Substitutions in an antibody Fv against a Verrucomicrobiota carrier domain-containing protein

The target, a carrier domain-containing protein from Verrucomicrobiota: MTVKREQVLTIILETLHELGEDIASDELMNADEATRLFGARSPLDSINLVNFIAEVEERISDDFGIEIVLANQNAMSMTHSPFRRVSSCTDYVLTLIEQQKS

The starting Fv: VH: EVQLVESGPALVKPTQTLTLTCSFSGFSLDTEGSGVSWIRQPPGKALEWLALIFRDEDDDYITYSSSLKTRLTISKDTSKSQVVLTMTNMDPVDTATYYCARSGVGDDSPGSYLDLWGRGTLVTVSS VL: QPVLTQPPSASGTPGQRVTISCSGSSSKFRYLVVSWYQQVPGTAPKLLIYGNDKRPSGVPDRFSGSKSATSASLAISGLQSEDEADYYCAATFAFAPSPTVFGGGTKLTVL

This is the structural model for those sequences.
């Protein structure tokens, strides 16, 4: 089974849209690849970011039967974090999925 | 030489606003990944984190203890090398030693940590 | 908000190995990174361990840290009388700025 980038992106965006409804955030409900996931310009606080990360891991497991851990050595420094934007987060999740199949 | 020093009143009356200043030297808060946290410790009790100001790219990320966030404001003045904490509506239960500490990140590890602490300043809240 | 639970006290004799545990209350503990602080009574806390298991320059290698998905541990080998202090674990989110959560502290007595 090959997981496509668009499938991962859809999971991430749907998770953000649902969180946006829960906290009444128009920015999250309209999230796209450029949306920031942390930092001063992000609509997420640290608690919501942790919840988002946990939910994405769960949805990947439910949809593809693949267990990934987003907090690994490849996400070492906040200045180089793949979780800064939706686009980089999507690519990072794909990388982790591919590593599980090697 | 890297230092942080807390200053502010030793005595505050209930309902008053506390203003604490952290004067720092030997580092900058304009560099991405640099930050300062405030932490307090009531006499004989555990450490309690209060607030963070953290440089994130070209802006500052600010976050507060969820239980105290309506009472806290943190800001910085890089021209004076100072971070300021304001806490409104003080109560005797807020009596504590207040610390400022540098929040850093490492290239070799995830997360952040408090790598340098000021000596602390005791604030007593009493009529 | 996650809660970090530490034993309120620990003890050992000089030369022995002591461990201090730090347990997370939430399944989300695996997303957190732990640091450890030593506080000699009457002084400010001092960083002992960061990034779960790393020592800053100047901290003796007899101090070590470890972490699992549910708990963290500080180990002190070759216990010395000057190790008598309060020890706090603390946690932050691994890859974004976040609040710091402190454990309740452990008073270590050297017998």
């Amino acid at each position: 089974m090959t997981v496509k980038r668009e499938q991962v992106l859809t999971i991430i965006l749907e998770t953000l849209h649902e969180l946006g409804e829960d906290i009444a955030s128009d920015e999250l409900m309209n999230a796209d690849e450029a949306t920031r996931l942390f930092g001063a310009r992000s609509p997420l606080d640290s608690i919501n970011l942790v919840n988002f990360i946990a939910e994405v891991e769960e949805r990947i497991s439910d949809d593809f039967g693949i267990e990934i851990v987003l907090a690994n050595q490849n996400a070492m420094s906040m200045t180089h974090s793949p979780f800064r934007r939706v686009s980089s987060c999507t690519d990072y999740v794909l990388t982790l999925i591919e590593q599980q199949k090697s | 030489e890297v230092q942080l020093v807390e200053s502010g009143p030793a005595l505050v009356k209930p309902t008053q606003t506390l203003t604490l200043t952290c004067s720092f030297s030997g580092f900058s808060l304009d560099t991405e990944g640099s930050g300062v946290s405030w932490i307090r410790q009531p006499p004989g009790k555990a450490l309690e984190w209060l607030a963070l100001i953290f440089r994130d790219e070209d802006d500052d990320y600010i976050t507060y203890s969820s239980s105290l966030k309506t009472r806290l404001t943190i800001s910085k003045d890089t021209s004076k090398s100072q971070v300021v904490l304001t806490m409104t509506n003080m109560d005797p239960v807020d009596t504590a030693t207040y610390y400022c500490a540098r929040s850093g990140v490492g290239d070799d590890s995830p997360g952040s940590y408090l790598d340098l602490w000021g000596r602390g300043t005791l604030v007593t809240v009493s009529s | 908000q996650p809660v970090l639970t530490q034993p309120p006290s620990a003890s050992g004799t000089p030369g022995q190995r002591v461990t201090i545990s730090c347990s997370g209350s939430s399944s989300k503990f695996r997303y957190l990174v732990v640091s450890w602080y030593q506080q000699v009574p009457g002084t400010a806390p001092k960083l002992l361990i960061y990034g779960n298991d790393k020592r800053p320059s100047g901290v003796p290698d007899r101090f070590s840290g470890s972490k699992s998905a549910t708990s963290a541990s500080l180990a002190i080998s070759g216990l010395q009388s000057e190790d008598e202090a309060d020890y706090y674990c603390a946690a932050t989110f691994a890859f974004a700025p976040s609040p710091t959560v402190f454990g309740g502290g452990t008073k270590l007595t050297v017998l």

Binder residues carry H: or L: for the heavy or light chain, target residues have no prefix, and numbering runs sequentially along each chain. Nothing here is measured; every structure and every effect on binding is computed.

The site has two parts. The light chain covers a target helix bearing Leu49, Val50, Ile53 and Glu57, along with nearby Ala71 and Phe83. The heavy chain faces target loops, where its acidic side chains meet Arg36, Arg41 and Arg84. Both chains reach target Met78.

We begin with H:Gly106→Leu/L:Pro97→Gly, whose predicted effect on binding is unfavorable. L:Pro97, in CDR-L3, rests against target Phe38 and Met78, whereas neither new residue finds a lasting contact. H:Phe54 also loses Met78. Removing the proline ring plausibly costs both packing and loop rigidity, though the leucine may share the blame.

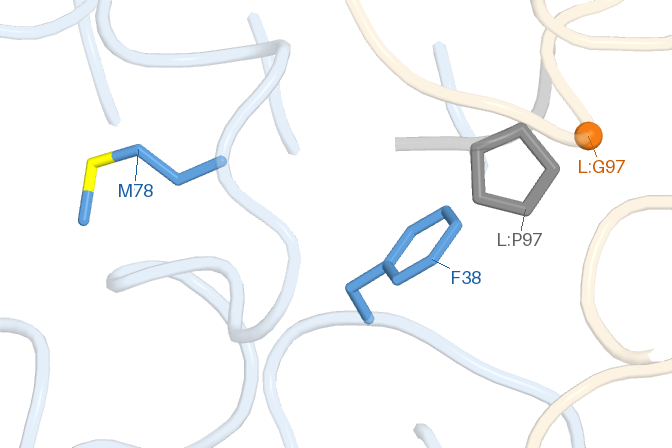
L:Pro97→Gly beside target Phe38 and Met78, with the old side chain gray, the new one orange and target residues blue. The close-ups each come from a single predicted structure, whose polar contacts are dashed; the text goes by what most predictions agree on, which may be fewer bonds.

H:Gly106→Lys is predicted to be neutral for binding, so the parent sequence stays. The CDR-H3 glycine only grazes target Ser77; the lysine makes a backbone hydrogen bond to it, and H:Asp107 gains a hydrogen bond to target Thr79. Such bonds may do little more than replace those to water.

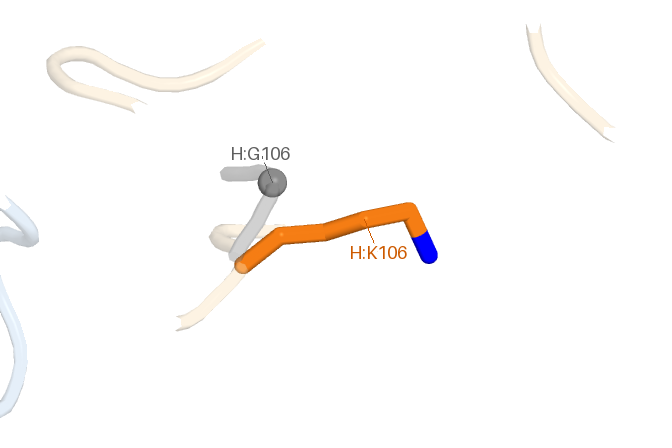
H:Gly106→Lys, with no target residue near enough to draw.

Judged against the parent sequence, the H:Ser112→Tyr/L:Thr100→Ser variant has a modelled hold that is neither firmer nor looser. The CDR-H3 tyrosine lies against target Met78, which serine hardly reaches, while L:100 stays off the target either way. The added contact brings no evident gain, and neither substitution is kept.

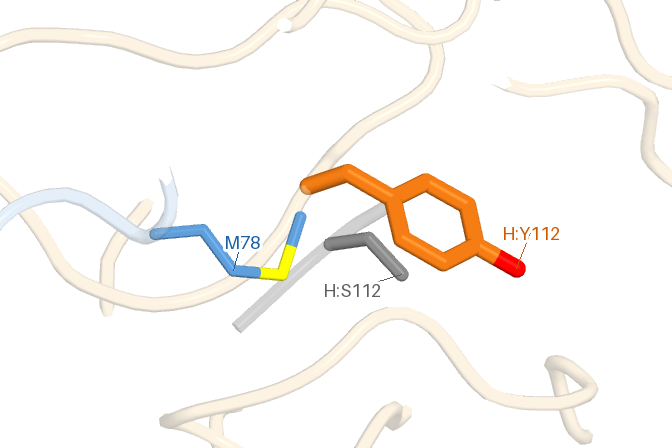
H:Ser112→Tyr beside target Met78.

Compared with the parent sequence, H:Glu57→Gln/H:Ser112→Arg is predicted to bind worse. H:Glu57, in CDR-H2, forms salt bridges with target Arg36 and Arg84; glutamine still leans on Arg84 but has no charge to pair. The bridge from H:Asp58 to target Arg41 also goes, and H:Arg112 finds no stable partner. Lost charge pairing is a likely cause, although the substitutions are not tested apart.

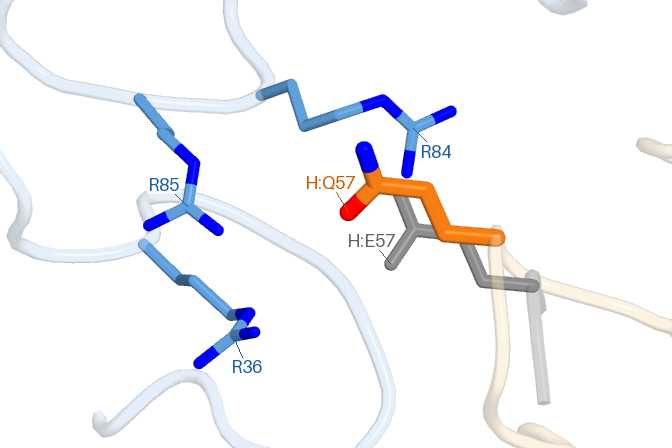
H:Glu57→Gln with target Arg36, Arg84 and Arg85.

Checked in silico, H:Glu57→Lys/L:Arg30→Tyr looks like a large downgrade. The variant cannot be placed reliably on the target, so only the old contacts guide us. Lysine would bring positive charge to target Arg36 and Arg84, and tyrosine would give up the CDR-L1 salt bridge to target Glu57.

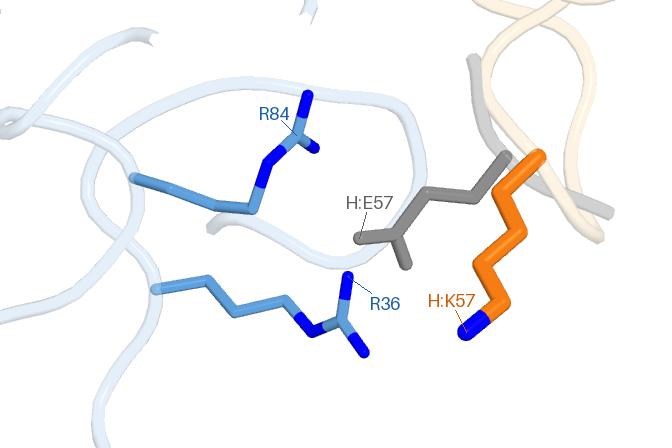
H:Glu57→Lys laid onto the earlier design's pose, with target Arg36 and Arg84.

With L:Lys28→Met/L:Pro99→Asp in place, the binder is expected to match the parent sequence, which is retained. Methionine keeps the CDR-L1 contact with target Val50 but drops the hydrogen bond to Asn51, suggesting that this bond is dispensable. L:Pro99 merely brushes target Ser46, and the aspartate makes no persistent contact.

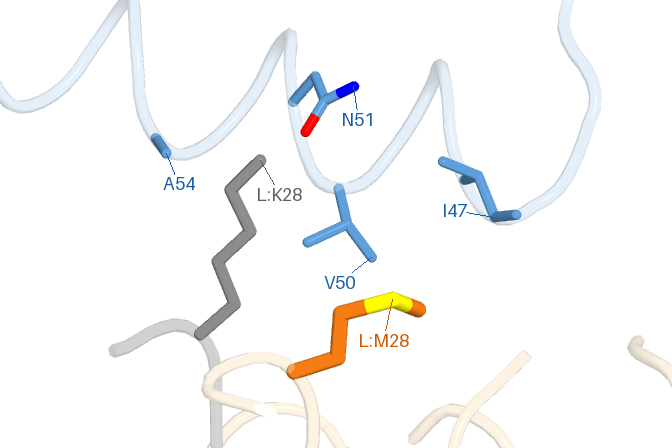
L:Lys28→Met with target Ile47, Val50, Asn51 and Ala54.

For H:Tyr61→Val/L:Pro97→Tyr, the computed effect is strongly unfavorable, and no dependable binding mode emerges. In the parent sequence, H:Tyr61 covers target Gly39 while L:Pro97 sits against Phe38 and Met78. Valine may be too short to cover that loop, and tyrosine too large for the proline's place.

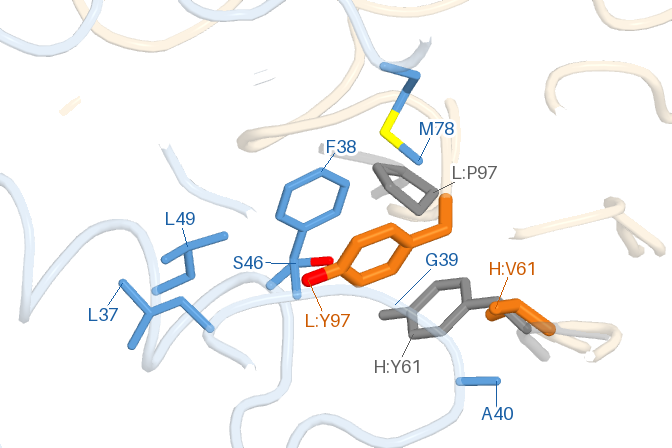
H:Tyr61→Val and L:Pro97→Tyr among target residues including Phe38, Gly39, Ala40 and Met78.

H:Asp60→Leu/L:Lys28→Arg is neutral for predicted binding and is not carried forward. Arginine, long and positive like lysine, preserves the contact with target Val50 and the hydrogen bond to Asn51. H:60 only skims target Ala40 with either side chain. The bridge from H:Asp58 to target Arg41 disappears without apparent net cost.

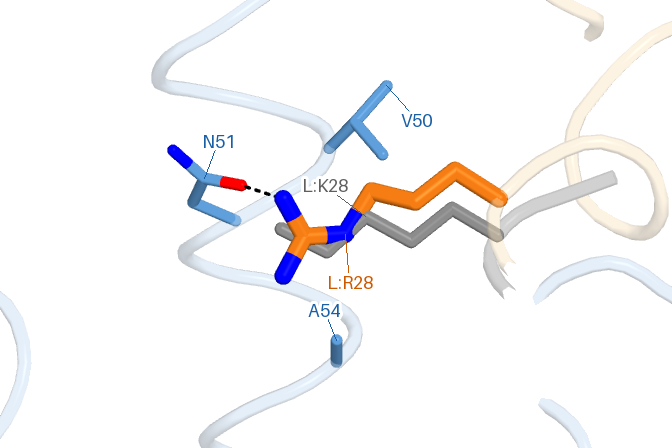
L:Lys28→Arg with target Val50, Asn51 and Ala54.

Set against the parent sequence, the H:Pro110→Asp variant's predicted hold is far looser. This CDR-H3 proline scarcely meets target Ala75 and Met76, and the variant has no trustworthy placement, so contacts do not explain the loss. Proline may shape the loop, or a carboxylate may be poorly tolerated beside these nonpolar residues.

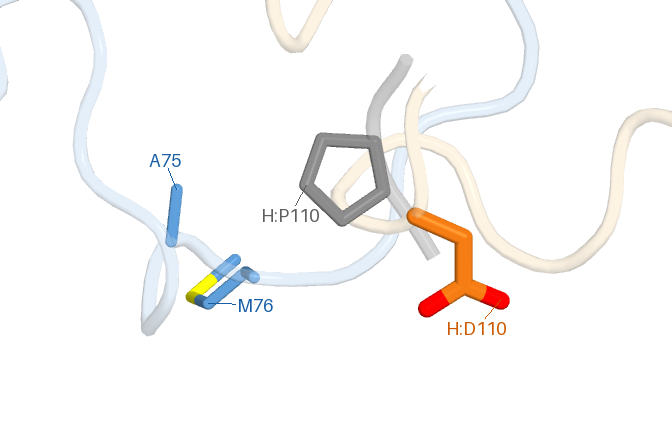
H:Pro110→Asp beside target Ala75 and Met76.

Relative to the parent sequence, H:Glu57→Phe/H:Tyr61→Ser is computed to bind far worse. Its position on the target is uncertain, but phenylalanine cannot form the salt bridges to target Arg36 and Arg84, and serine lacks the ring that lies over Gly39. Either loss in CDR-H2 could be responsible.

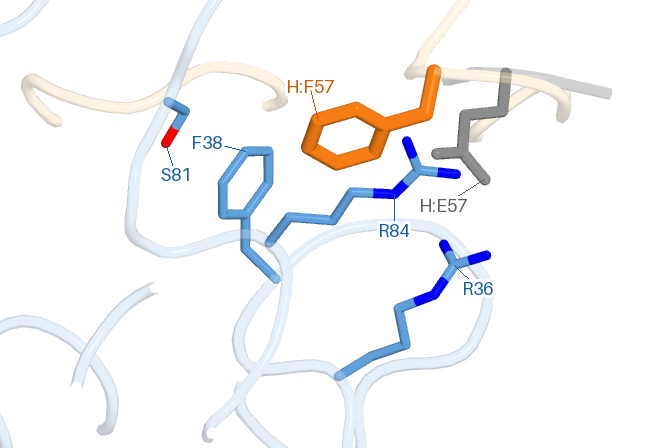
H:Glu57→Phe with target Arg36, Phe38, Ser81 and Arg84.

In the model, L:Leu32→Tyr looks like an upgrade, and it becomes the parent sequence. The CDR-L1 leucine has no consistent contact, whereas the longer tyrosine reaches target Val50. L:Phe95 also picks up target Met76. This single substitution probably helps by covering more of the helix's nonpolar face.

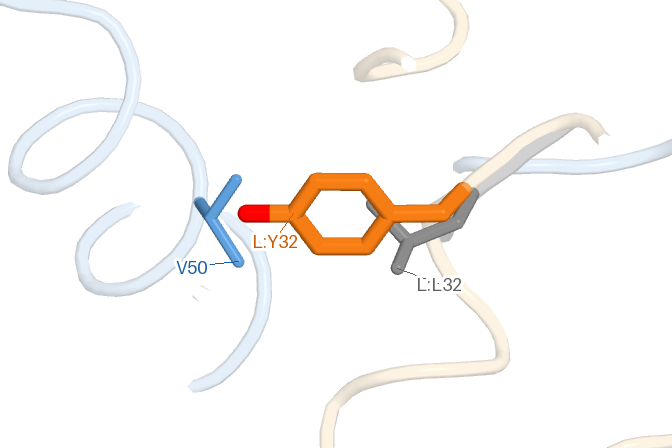
L:Leu32→Tyr beside target Val50.

With H:Ser112→Thr/L:Tyr31→Ser in place, the binder is predicted to underperform the new parent sequence. L:Tyr31 spreads across target Val50, Ile53, Ala54 and Ala71 and hydrogen-bonds to Glu57; serine is left just grazing Val50 and Ala71. L:Lys28 also loses its bond to target Asn51. Threonine gains contact with target Met78, but the missing ring probably outweighs that.

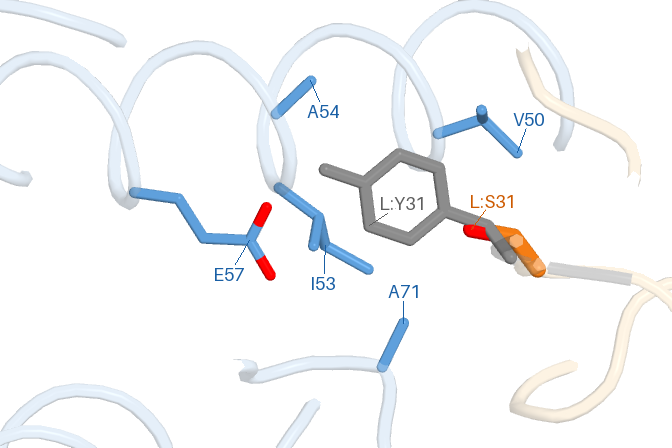
L:Tyr31→Ser with target Val50, Ile53, Ala54, Glu57 and Ala71.

For H:Pro110→Glu, the expected effect on binding is unfavorable. Proline's faint contacts with target Gln73 and Met76 vanish, although neighboring H:Ser109 gains hydrogen bonds to their backbones. The contacts again explain little. The penalty is smaller than with aspartate earlier, and both results fit either a need for proline's rigidity or an intolerance of negative charge.

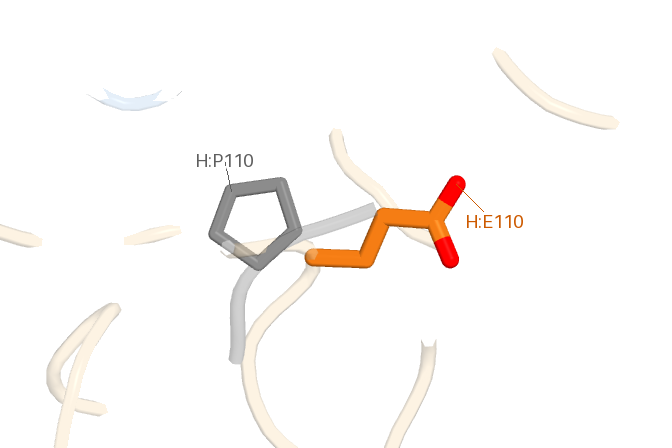
H:Pro110→Glu, with the old binder laid onto the new pose and no target residue near enough to draw.

H:Phe54→Ile/L:Phe93→Val is strongly favorable for predicted binding and is carried forward. Yet both positions lose contacts: H:54 lets go of target Met78, and L:93 keeps Val50 but gives up Leu49 and Ile53. L:Phe95 now reaches target Leu49. That hardly accounts for so large a gain; smaller side chains may relieve crowding, but neither substitution can be credited alone.

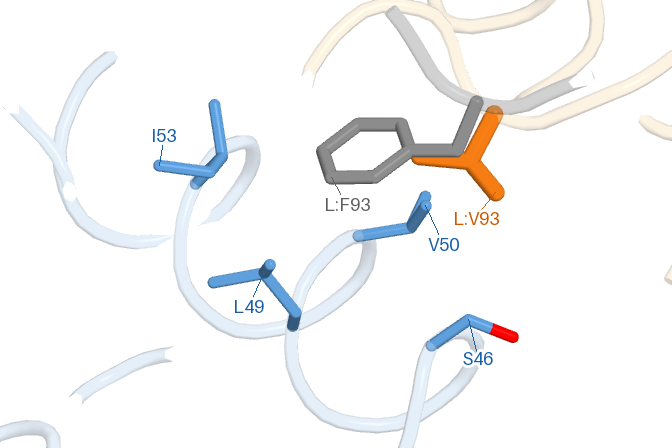
L:Phe93→Val with target Ser46, Leu49, Val50 and Ile53.

Judged against that parent sequence, the H:Asp59→Arg/L:Phe95→Ile variant has a firmer modelled hold, and both substitutions are kept. Isoleucine contacts target Leu49, Ile53, Ala71 and Phe83, just as phenylalanine does. H:Arg59 lies along target Ala40 and Arg41, trading a salt bridge for a close approach of like charges. Meanwhile H:Asp58 pairs with Arg41 and H:Asp56 meets target Gly39. Those contacts may offset the repulsion, or isoleucine may fit the hydrophobic patch better.

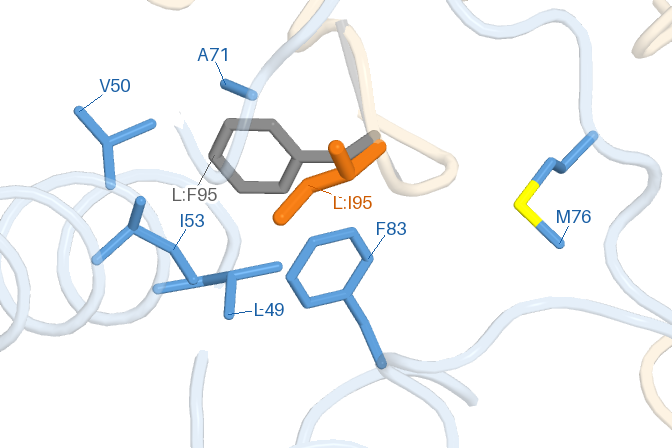
L:Phe95→Ile among target residues including Leu49, Ile53, Ala71 and Phe83.

Versus the parent sequence, H:Val105→Trp/L:Tyr31→Met is predicted to bind about equally well, and it is not adopted. The CDR-H3 tryptophan keeps valine's contact with target Met78, adds Ser77 and hydrogen-bonds to the Met76 backbone. Methionine retains tyrosine's nonpolar contacts but loses target Glu57. Both changes may be harmless, or a gain may cancel a loss.

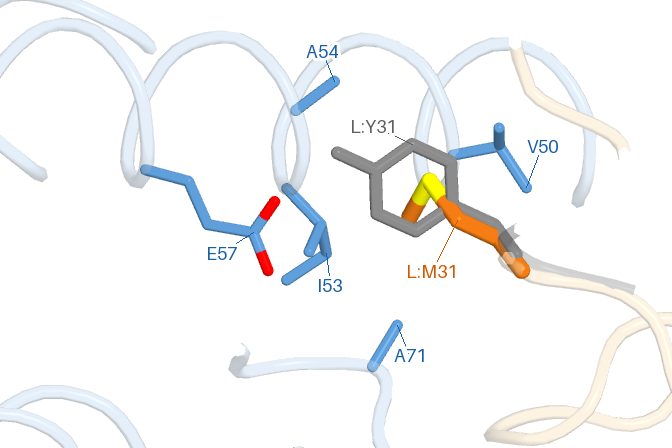
L:Tyr31→Met with target Val50, Ile53, Ala54, Glu57 and Ala71.

The best design overall carries H:Phe54→Ile/H:Asp59→Arg/L:Leu32→Tyr/L:Phe93→Val/L:Phe95→Ile. Its interface is modelled with confidence, and it is predicted to bind far better than the starting Fv.

Its sequence: VH: EVQLVESGPALVKPTQTLTLTCSFSGFSLDTEGSGVSWIRQPPGKALEWLALIIRDEDRDYITYSSSLKTRLTISKDTSKSQVVLTMTNMDPVDTATYYCARSGVGDDSPGSYLDLWGRGTLVTVSS VL: QPVLTQPPSASGTPGQRVTISCSGSSSKFRYYVVSWYQQVPGTAPKLLIYGNDKRPSGVPDRFSGSKSATSASLAISGLQSEDEADYYCAATVAIAPSPTVFGGGTKLTVL

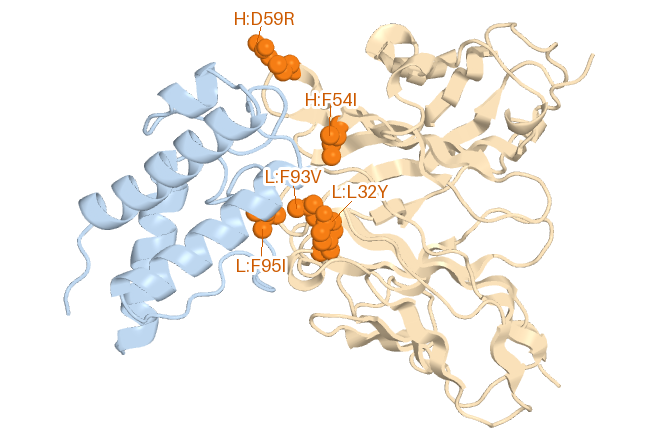
The whole final complex, with the target pale blue, the binder pale orange and side chains that differ from the start as orange spheres.

Against this target, the predictions favor nonpolar cover over Leu49, Val50 and Ile53: a large side chain at L:31, tyrosine at L:32, and compact branched residues at L:93 and L:95. Only the gain from L:Tyr32 is isolated; L:Val93 arrives with H:Ile54, and L:Ile95 with H:Arg59. At the edge, L:28 accepts lysine, arginine or methionine, and L:Arg30 pairs with target Glu57.

On the loop side, the favored designs keep acidic H:Glu32, H:Asp56 and H:Glu57 around target Arg84, H:Tyr61 over Gly39, and L:Pro97 against Phe38 and Met78. Extra contacts near target Ser77 and Met78 bring no clear predicted benefit. The predictions argue directly against acidic replacements for H:Pro110 and, on the evidence of paired substitutions, against removing the charge of H:Glu57, replacing L:Pro97, or putting small residues at H:61 or L:31.